# Nanobody variants against the bacterial toxin RelE

RelE target sequence: MSAPDQPYTLTIARSAARALKQNLPEKVAAAVYEFITGVLLENPHRVGKKLSPPLAPAYSARRGTYRVLYLIDEDTRRVQVTAISHRADAYRT

Starting nanobody, numbered sequentially along the chain: EVQLVESGGGLVQPGGSLRLSCAASGFSFTGGYMSWVRQAPGKGLEWIGRIFASGNINYNPSLKSLVTISRDNSKNTLYLQMNSLRAEDTATYYCARGEIIDDHLQQIWGQGTTVTVSS

Computed backbone of the complex, before any changes:
């Protein structure tokens, strides 16, 4: 039985998976995990914006202090998270 | 041996309330999410809501006023409270587990419990 709340499946590039496990502050990592396993897979076209070259055809979704880059493969209904970045500029010394 | 076993289904009158349980074993609630999903007879699957390890909950907006998801970590059990039930809430209710393992999201489903709302 497939998961009806998420018409897309998820894959994650190695560097993005490492960020979730090691590189991000714990609260940010939890928020990213919830986003990429939740609403991103429900409607990846709406939760982010398609980027212009040279990053096309990637999408970017911004959520507070973090950003997720991802690709959408409609033939396989797959979202691949390629990068996660954390912008903490507003809180740095 | 990951297992999800739903219970608490049965016959309930319109306007009534019912609490479903999902007993989980073989994994920790600390790394992933749990979901409730239902399927009315002859219909497709309808997502009800999802609770993350943090305790944050996302609901299907059309159902949010009618349902409450909660869990008891000491009993490893997920709950679905349903109120003001109507005939269209008649369905098989499933719990599911989602977790990123290696480089992809995996889903595991329970067997379901049937709720019938009828006079």
């Amino acid at each position: 039985m497939s998961a009806p709340d998420q018409p897309y499946t998820l894959t994650i590039a190695r560097s993005a998976a490492r960020a979730l496990k090691q590189n991000l502050p714990e609260k940010v990592a939890a928020a990213v995990y919830e986003f990429i396993t939740g609403v991103l897979l429900e409607n990846p076209h709406r939760v982010g914006k398609k980027l212009s070259p040279p990053l096309a055809p990637a999408y970017s979704a911004r959520r507070g202090t973090y950003r997720v880059l991802y690709l959408i493969d409609e033939d396989t209904r797959r979202v691949q998270v390629t990068a996660i970045s954390h912008r903490a500029d507003a809180y740095r010394t | 041996e990951v297992q999800l076993v739903e219970s608490g289904g049965g016959l309930v009158q319109p306007g009534g309330s019912l609490r479903l349980s999902c007993a989980a074993s073989g994994f920790s609630f600390t790394g992933g999410y749990m979901s409730w999903v239902r399927q009315a007879p002859g219909k497709g699957l309808e997502w009800i809501g999802r609770i993350f390890a943090s305790g944050n909950i996302n609901y299907n907006p059309s159902l949010k006023s009618l349902v409450t998801i909660s869990r008891d970590n000491s009993k490893n059990t997920l709950y679905l409270q349903m109120n003001s039930l109507r005939a269209e809430d008649t369905a098989t209710y499933y719990c599911a587990r989602g977790e990123i393992i290696d480089d992809h999201l995996q889903q595991i489903w329970g067997q379901g419990t049937t709720v019938t709302v009828s006079s």

All structures and effects described here are computed predictions, and none has been checked by measurement.

## CDR3 position 100 and the end of CDR1

Ile100Tyr likely disfavors complex formation relative to the starting nanobody, which is the template until a better candidate replaces it. The binder's Ile100 sits against RelE's Leu10, Ile12, Tyr33, Ile36 and Thr37, a largely hydrophobic patch where a strand meets a helix, and makes a backbone hydrogen bond to that Tyr33. The candidate cannot be placed reliably, perhaps because tyrosine is too bulky for the site.

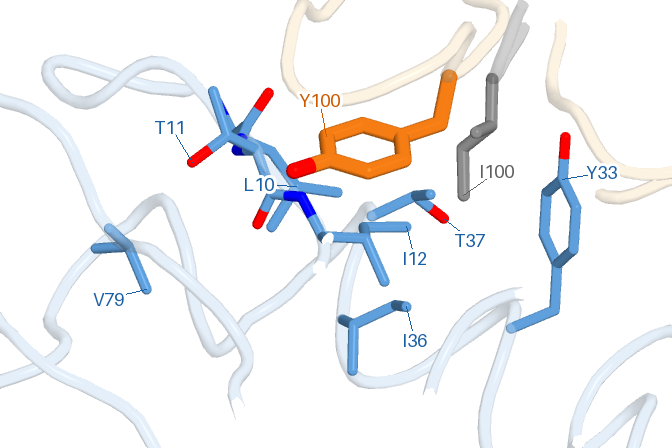
Ile100Tyr laid onto the template's pose by RelE's Leu10, Ile12, Tyr33 and Ile36, with the old side chain gray, the new one orange and target residues blue. These views use one predicted model apiece and draw its polar contacts as dashes; some don't hold up in repeat predictions, and the text doesn't count them.

Ile100Phe is flagged for a possible affinity loss. Phenylalanine lacks tyrosine's hydroxyl, yet it too yields no dependable binding mode. This suggests that the patch suits a branched aliphatic chain better than a rigid ring, and Ile100 stays.

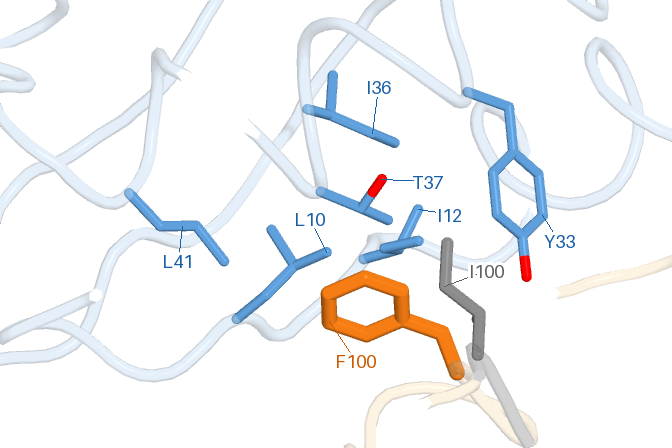
Ile100Phe overlaid on the template's pose, among RelE's Leu10, Ile12, Tyr33, Ile36 and Thr37.

Carrying Ser35Thr, the nanobody is probably a weaker binder than the template. Its Ser35, in CDR1, has no stable contact with RelE, and the candidate's placement is uncertain, so contacts do not explain the loss. The extra methyl group may disturb the nanobody's own packing.

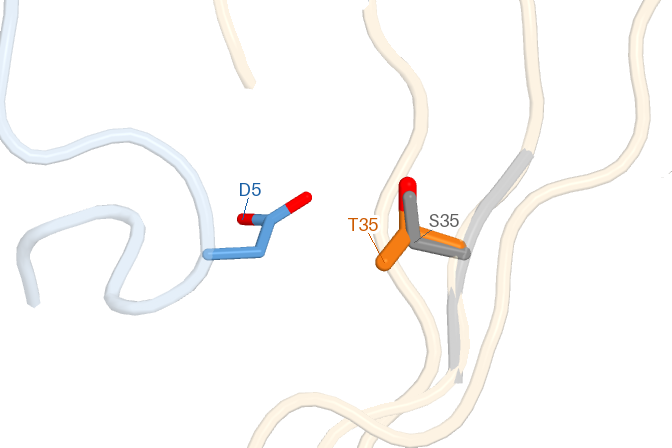
Ser35Thr laid onto the template's pose, with RelE's Asp5.

## CDR3 beside the strand, CDR2 beside the helix

In the His104Thr candidate, binding is predicted to be stronger than in the template. Both residues only graze Leu10 and Thr11 on RelE's strand. Elsewhere, the binder's Gly31 gains a backbone hydrogen bond to RelE's Tyr33, while its Gln107 loses contact with RelE's Ala3. The flanking binder residues, Asp103 and Leu105, pair backbone to backbone with the strand, so threonine's preference for an extended conformation may help. His104Thr joins the template.

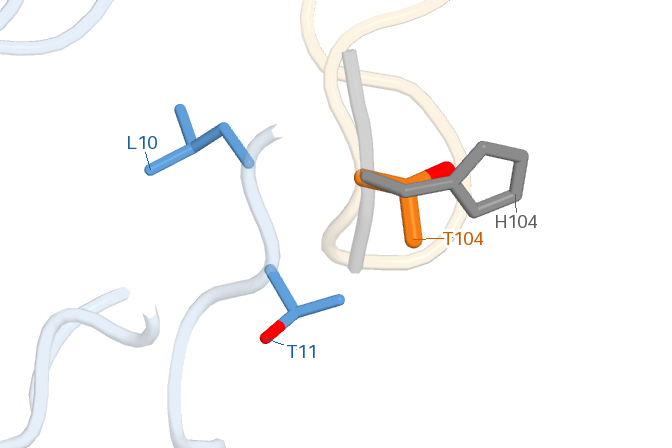
His104Thr beside RelE's Leu10 and Thr11.

Ser54Thr likely favors complex formation. The binder's Ser54, in CDR2, hydrogen bonds to Glu34 on a RelE helix. Threonine keeps that bond and also rests against RelE's Ala30 and Glu34, so its methyl group plausibly adds useful packing without giving up the hydroxyl. Although the binder's Tyr33 loses its hydrogen bond to RelE's Gln6, the mutation is carried forward.

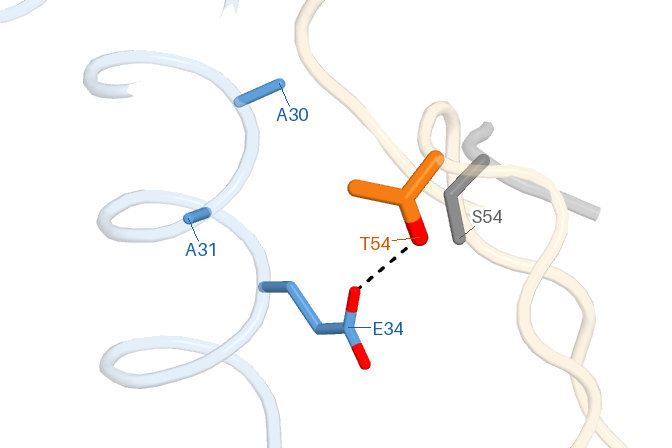
Ser54Thr with RelE's Ala30, Ala31 and Glu34.

## CDR1 and CDR2 around RelE's Tyr33 and Glu34

Gly31Glu raises a flag for possible affinity loss. The binder's Gly31 has a backbone hydrogen bond to RelE's Tyr33, whereas glutamate makes no lasting contact with the target. Glycine may permit a loop shape that glutamate resists, and it remains in the template.

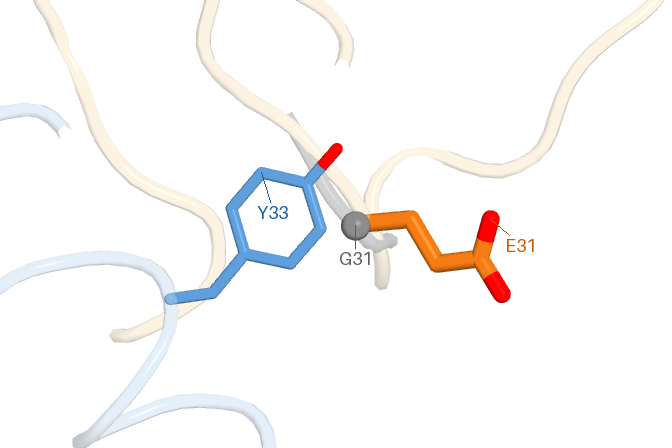
Gly31Glu shown with RelE's Tyr33.

With Phe52Asn, the nanobody probably binds far more weakly than the template. Its Phe52 lies against RelE's Glu34 and Gly38, and the candidate has no convincing docked position. A glycine in a helix leaves a shallow surface that an aromatic ring can cover, which small, polar asparagine presumably cannot do.

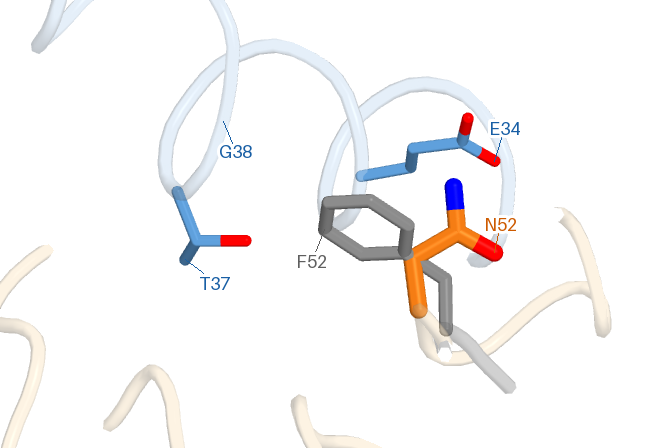
Phe52Asn overlaid on the template's pose, by RelE's Glu34, Thr37 and Gly38.

The Phe29Ser candidate is expected to hold RelE more tightly than the template does. The binder's Phe29, in CDR1, has no persistent target contact, and serine just brushes RelE's Tyr33. The binder's Trp47 shifts from RelE's Asp5 to Pro4, its Leu45 leaves that proline, and its Gly31 loses the hydrogen bond to RelE's Tyr33. These changes do not clearly explain the gain, though a small polar residue may let the loop settle more comfortably. Phe29Ser enters the template.

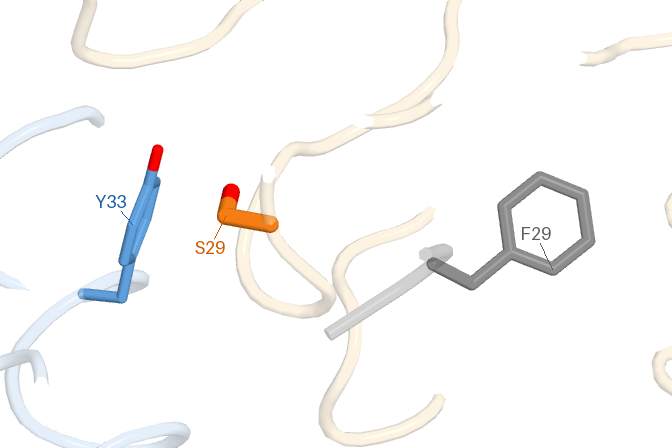
Phe29Ser near RelE's Tyr33, with the previous binder laid onto the new pose.

## The helix face and adjoining hydrophobic patch

Ile100Glu likely disfavors complex formation strongly. In this template, Ile100 nestles among RelE's Leu10, Tyr33, Ile36 and Thr37, while the glutamate candidate finds no reliable fit. Burying a carboxylate in a largely nonpolar site probably costs hydration with little in return. Together with the aromatic candidates, this suggests that both shape and hydrophobicity matter here.

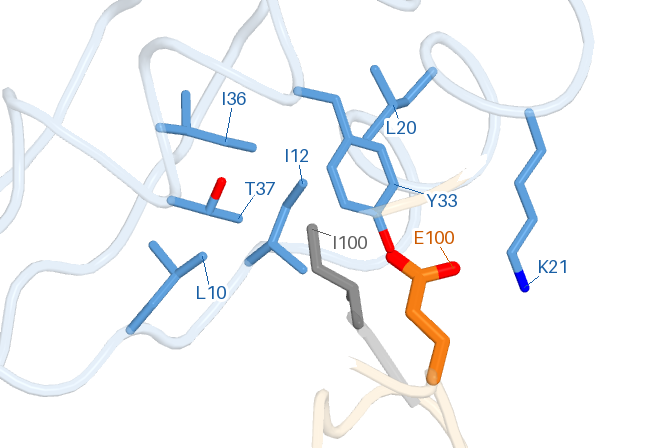
Ile100Glu laid onto the template's pose, among RelE's Leu10, Ile12, Tyr33, Ile36 and Thr37.

The reversion Thr54Ser is flagged for a possible drop in affinity. Serine still hydrogen bonds to RelE's Glu34 but gives up the packing against that residue and Ala30. A contact gained between the binder's Val37 and RelE's Pro4 apparently does not compensate. The exchange favors threonine in both directions, which supports a role for its methyl group, and Thr54 stays.

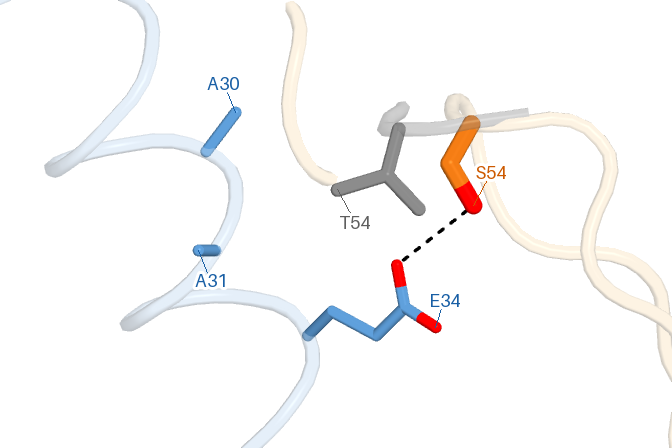
Thr54Ser beside RelE's Ala30, Ala31 and Glu34.

Carrying Tyr33His in CDR1, the nanobody is probably a much weaker binder than the template. Its own Tyr33 leans on RelE's Thr37, which histidine scarcely reaches. The smaller, more polar ring seems unable to cover this part of the helix.

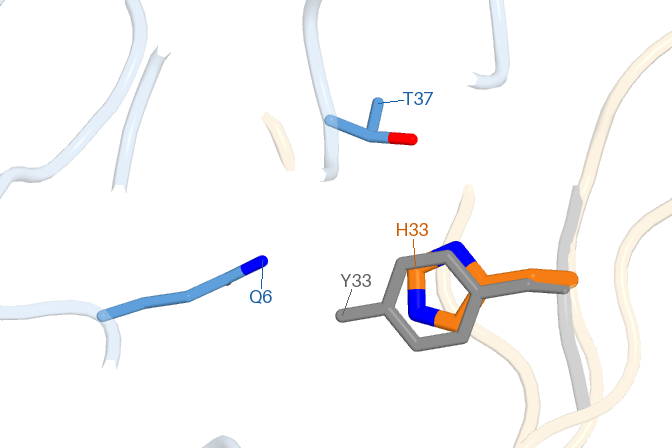
The binder's Tyr33His with RelE's Gln6 and Thr37.

In the Leu105Lys candidate, modelled binding is far weaker than in the template. The binder's Leu105, in CDR3, has two roles: its backbone hydrogen bonds to that of RelE's Leu10, and it sits snugly against RelE's Leu10 and Thr37. Lysine leaves the complex poorly defined. It could form the same backbone bond in principle, so the likelier problem is a flexible, charged side chain at a site suited to nonpolar packing.

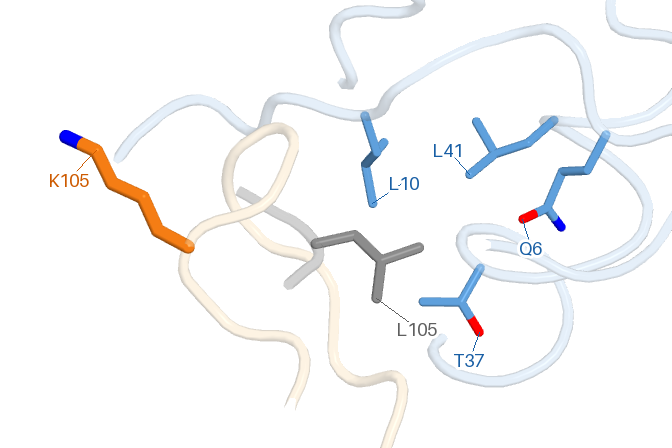
Leu105Lys overlaid on the template's pose, with RelE's Gln6, Leu10, Thr37 and Leu41.

## The CDR1 rim

Ser29Met likely disfavors complex formation by a wide margin. The light touch of the binder's Ser29 on RelE's Tyr33 disappears, and methionine gains no stable partner. The binder's Trp47 now contacts RelE's Asp5 and its Arg50 forms a salt bridge there, so added contacts need not mean a better design. Serine outranks both methionine and phenylalanine, suggesting that large hydrophobic residues suit this loop position poorly.

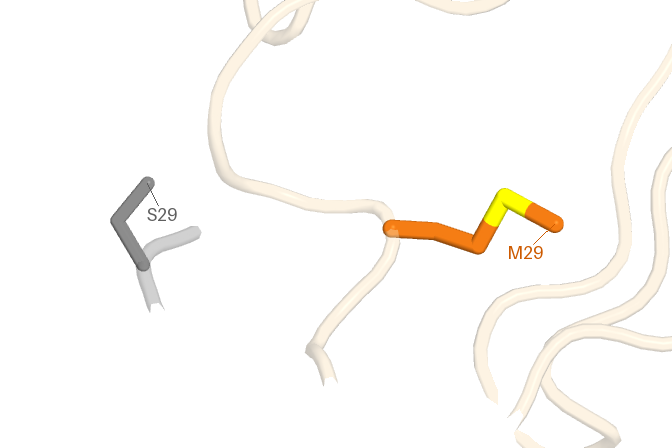
Ser29Met with the previous binder laid onto the new pose and no RelE residue near enough to draw.

Gly32Arg is flagged for a possible large affinity loss. The binder's Gly32 only skims RelE's Tyr33, and no trustworthy arrangement emerges with arginine. So slight a contact hardly explains the result, but a long, charged side chain might crowd the interface or distort CDR1.

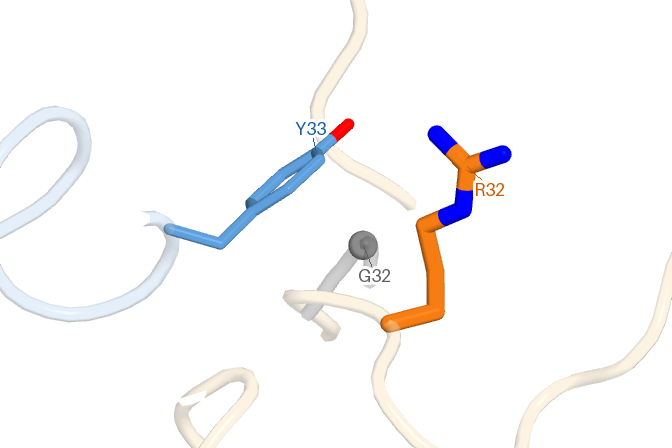
Gly32Arg laid onto the template's pose, next to RelE's Tyr33.

## Along RelE's strand and across to Thr37

With Leu105Tyr, the nanobody probably binds much less tightly than the template. Leucine fits against RelE's Leu10 and Thr37, but the tyrosine candidate cannot be positioned with confidence. Tyrosine is uncharged, so charge cannot be the only way to upset this position, and here the bulk or shape of the ring may be responsible.

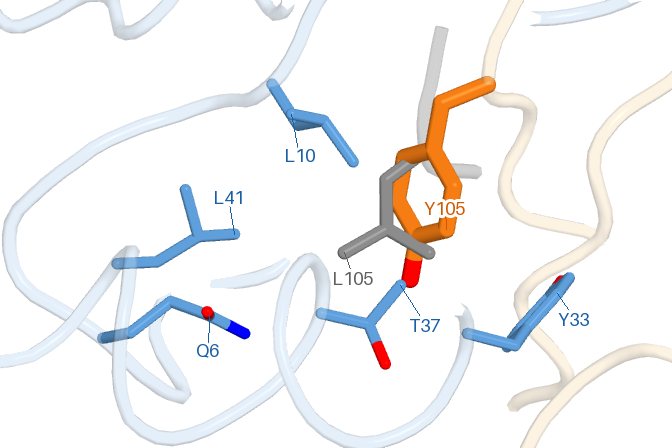
Leu105Tyr among RelE's Gln6, Leu10, Tyr33, Thr37 and Leu41.

The Leu105Ser candidate's predicted hold on RelE is far weaker than the template's. Again there is no well-defined complex. Serine is presumably too short and polar to replace leucine's packing against RelE's Leu10 and Thr37. Leucine thus outranks charged, aromatic and small polar replacements, and it is retained.

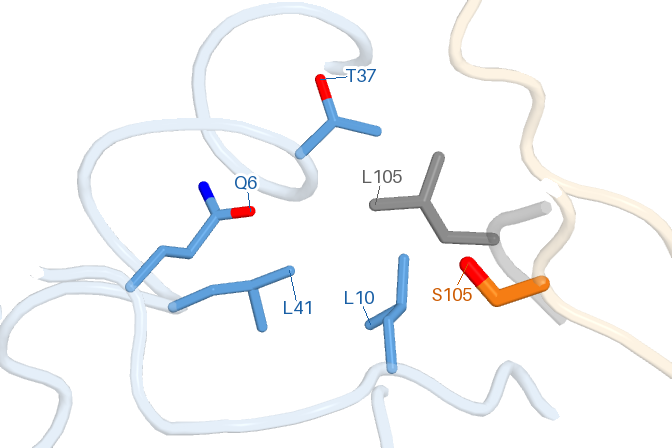
Leu105Ser overlaid on the template's pose, near RelE's Gln6, Leu10, Thr37 and Leu41.

Asp103Ile likely leaves complex formation about unchanged. Either residue lies against RelE's Ile12 and pairs with it backbone to backbone. Isoleucine also reaches RelE's Arg14, which gains a salt bridge to the binder's Asp102, yet there is no clear net benefit. The backbone may matter more than the side chain here, and the template keeps Asp103.

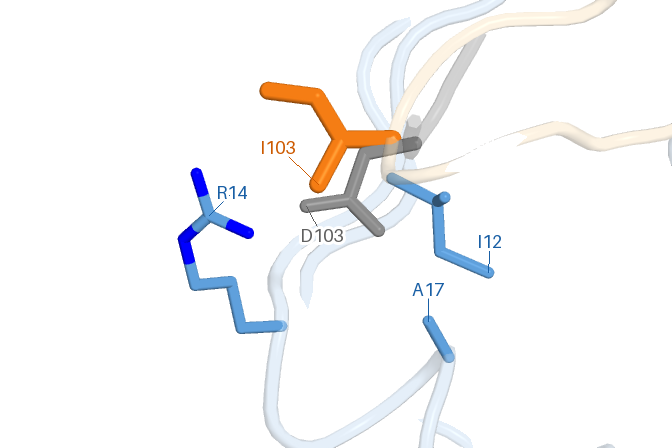
Asp103Ile with RelE's Ile12, Arg14 and Ala17.

The binder mutation Tyr33Asn draws a flag for a possible steep loss of affinity. It removes the ring that rests on RelE's Thr37, and the candidate has no settled binding mode. As with histidine, a smaller polar side chain appears unable to supply tyrosine's broad packing surface.

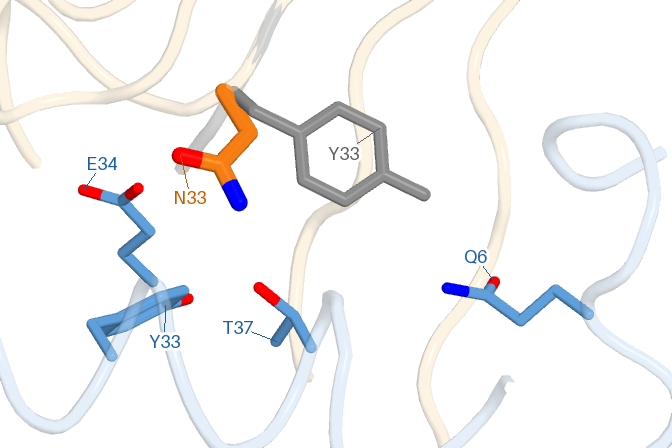
The binder's Tyr33Asn laid onto the template's pose, with RelE's Gln6, Tyr33, Glu34 and Thr37.

## The whole interface

The best design overall carries Phe29Ser, Ser54Thr and His104Thr. It is predicted to bind far better than the starting nanobody, and its interface is modelled with confidence.

Final sequence: EVQLVESGGGLVQPGGSLRLSCAASGFSSTGGYMSWVRQAPGKGLEWIGRIFATGNINYNPSLKSLVTISRDNSKNTLYLQMNSLRAEDTATYYCARGEIIDDTLQQIWGQGTTVTVSS

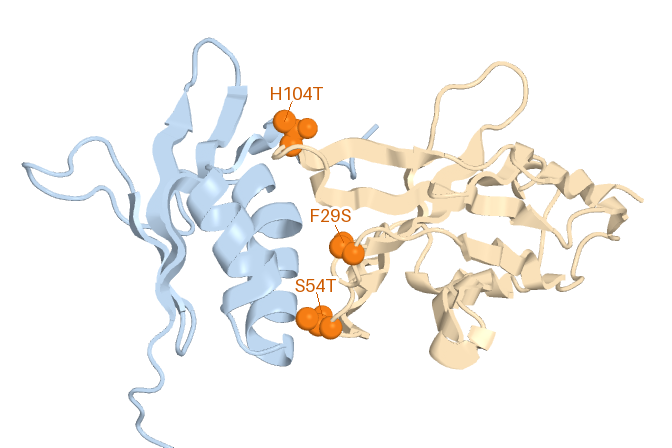
The final complex, with RelE pale blue, the nanobody pale orange and the side chains changed by Phe29Ser, Ser54Thr and His104Thr as orange spheres.

The predictions favor a binder whose CDR3 pairs with RelE's strand and covers the adjoining hydrophobic patch. That calls for branched aliphatic side chains at binder positions 100 and 105, isoleucine and leucine respectively. Binder positions 103 and 105 supply the backbone hydrogen bonds, with aspartate or isoleucine accepted at 103 and threonine preferred to histidine at 104.

Along the helix, they favor large aromatic residues, with the binder's Tyr33 on RelE's Thr37 and its Phe52 over RelE's Glu34 and Gly38. The binder's Thr54 and Asn56 each combine packing with a hydrogen bond to that Glu34, and its Arg50 forms a salt bridge with RelE's Glu42. The nanobody's framework residues Leu45, Trp47 and Trp109, along with Gln107 in CDR3, meet RelE's N-terminal loop, although none of these was varied.

On the binder, the predictions argue against aromatic or charged replacements at 100 and 105, serine at 105, and smaller polar residues at 33 and 52. They also favor keeping the CDR1 rim small, with serine at 29 and glycine at 31 and 32, even though these residues make little direct contact with RelE.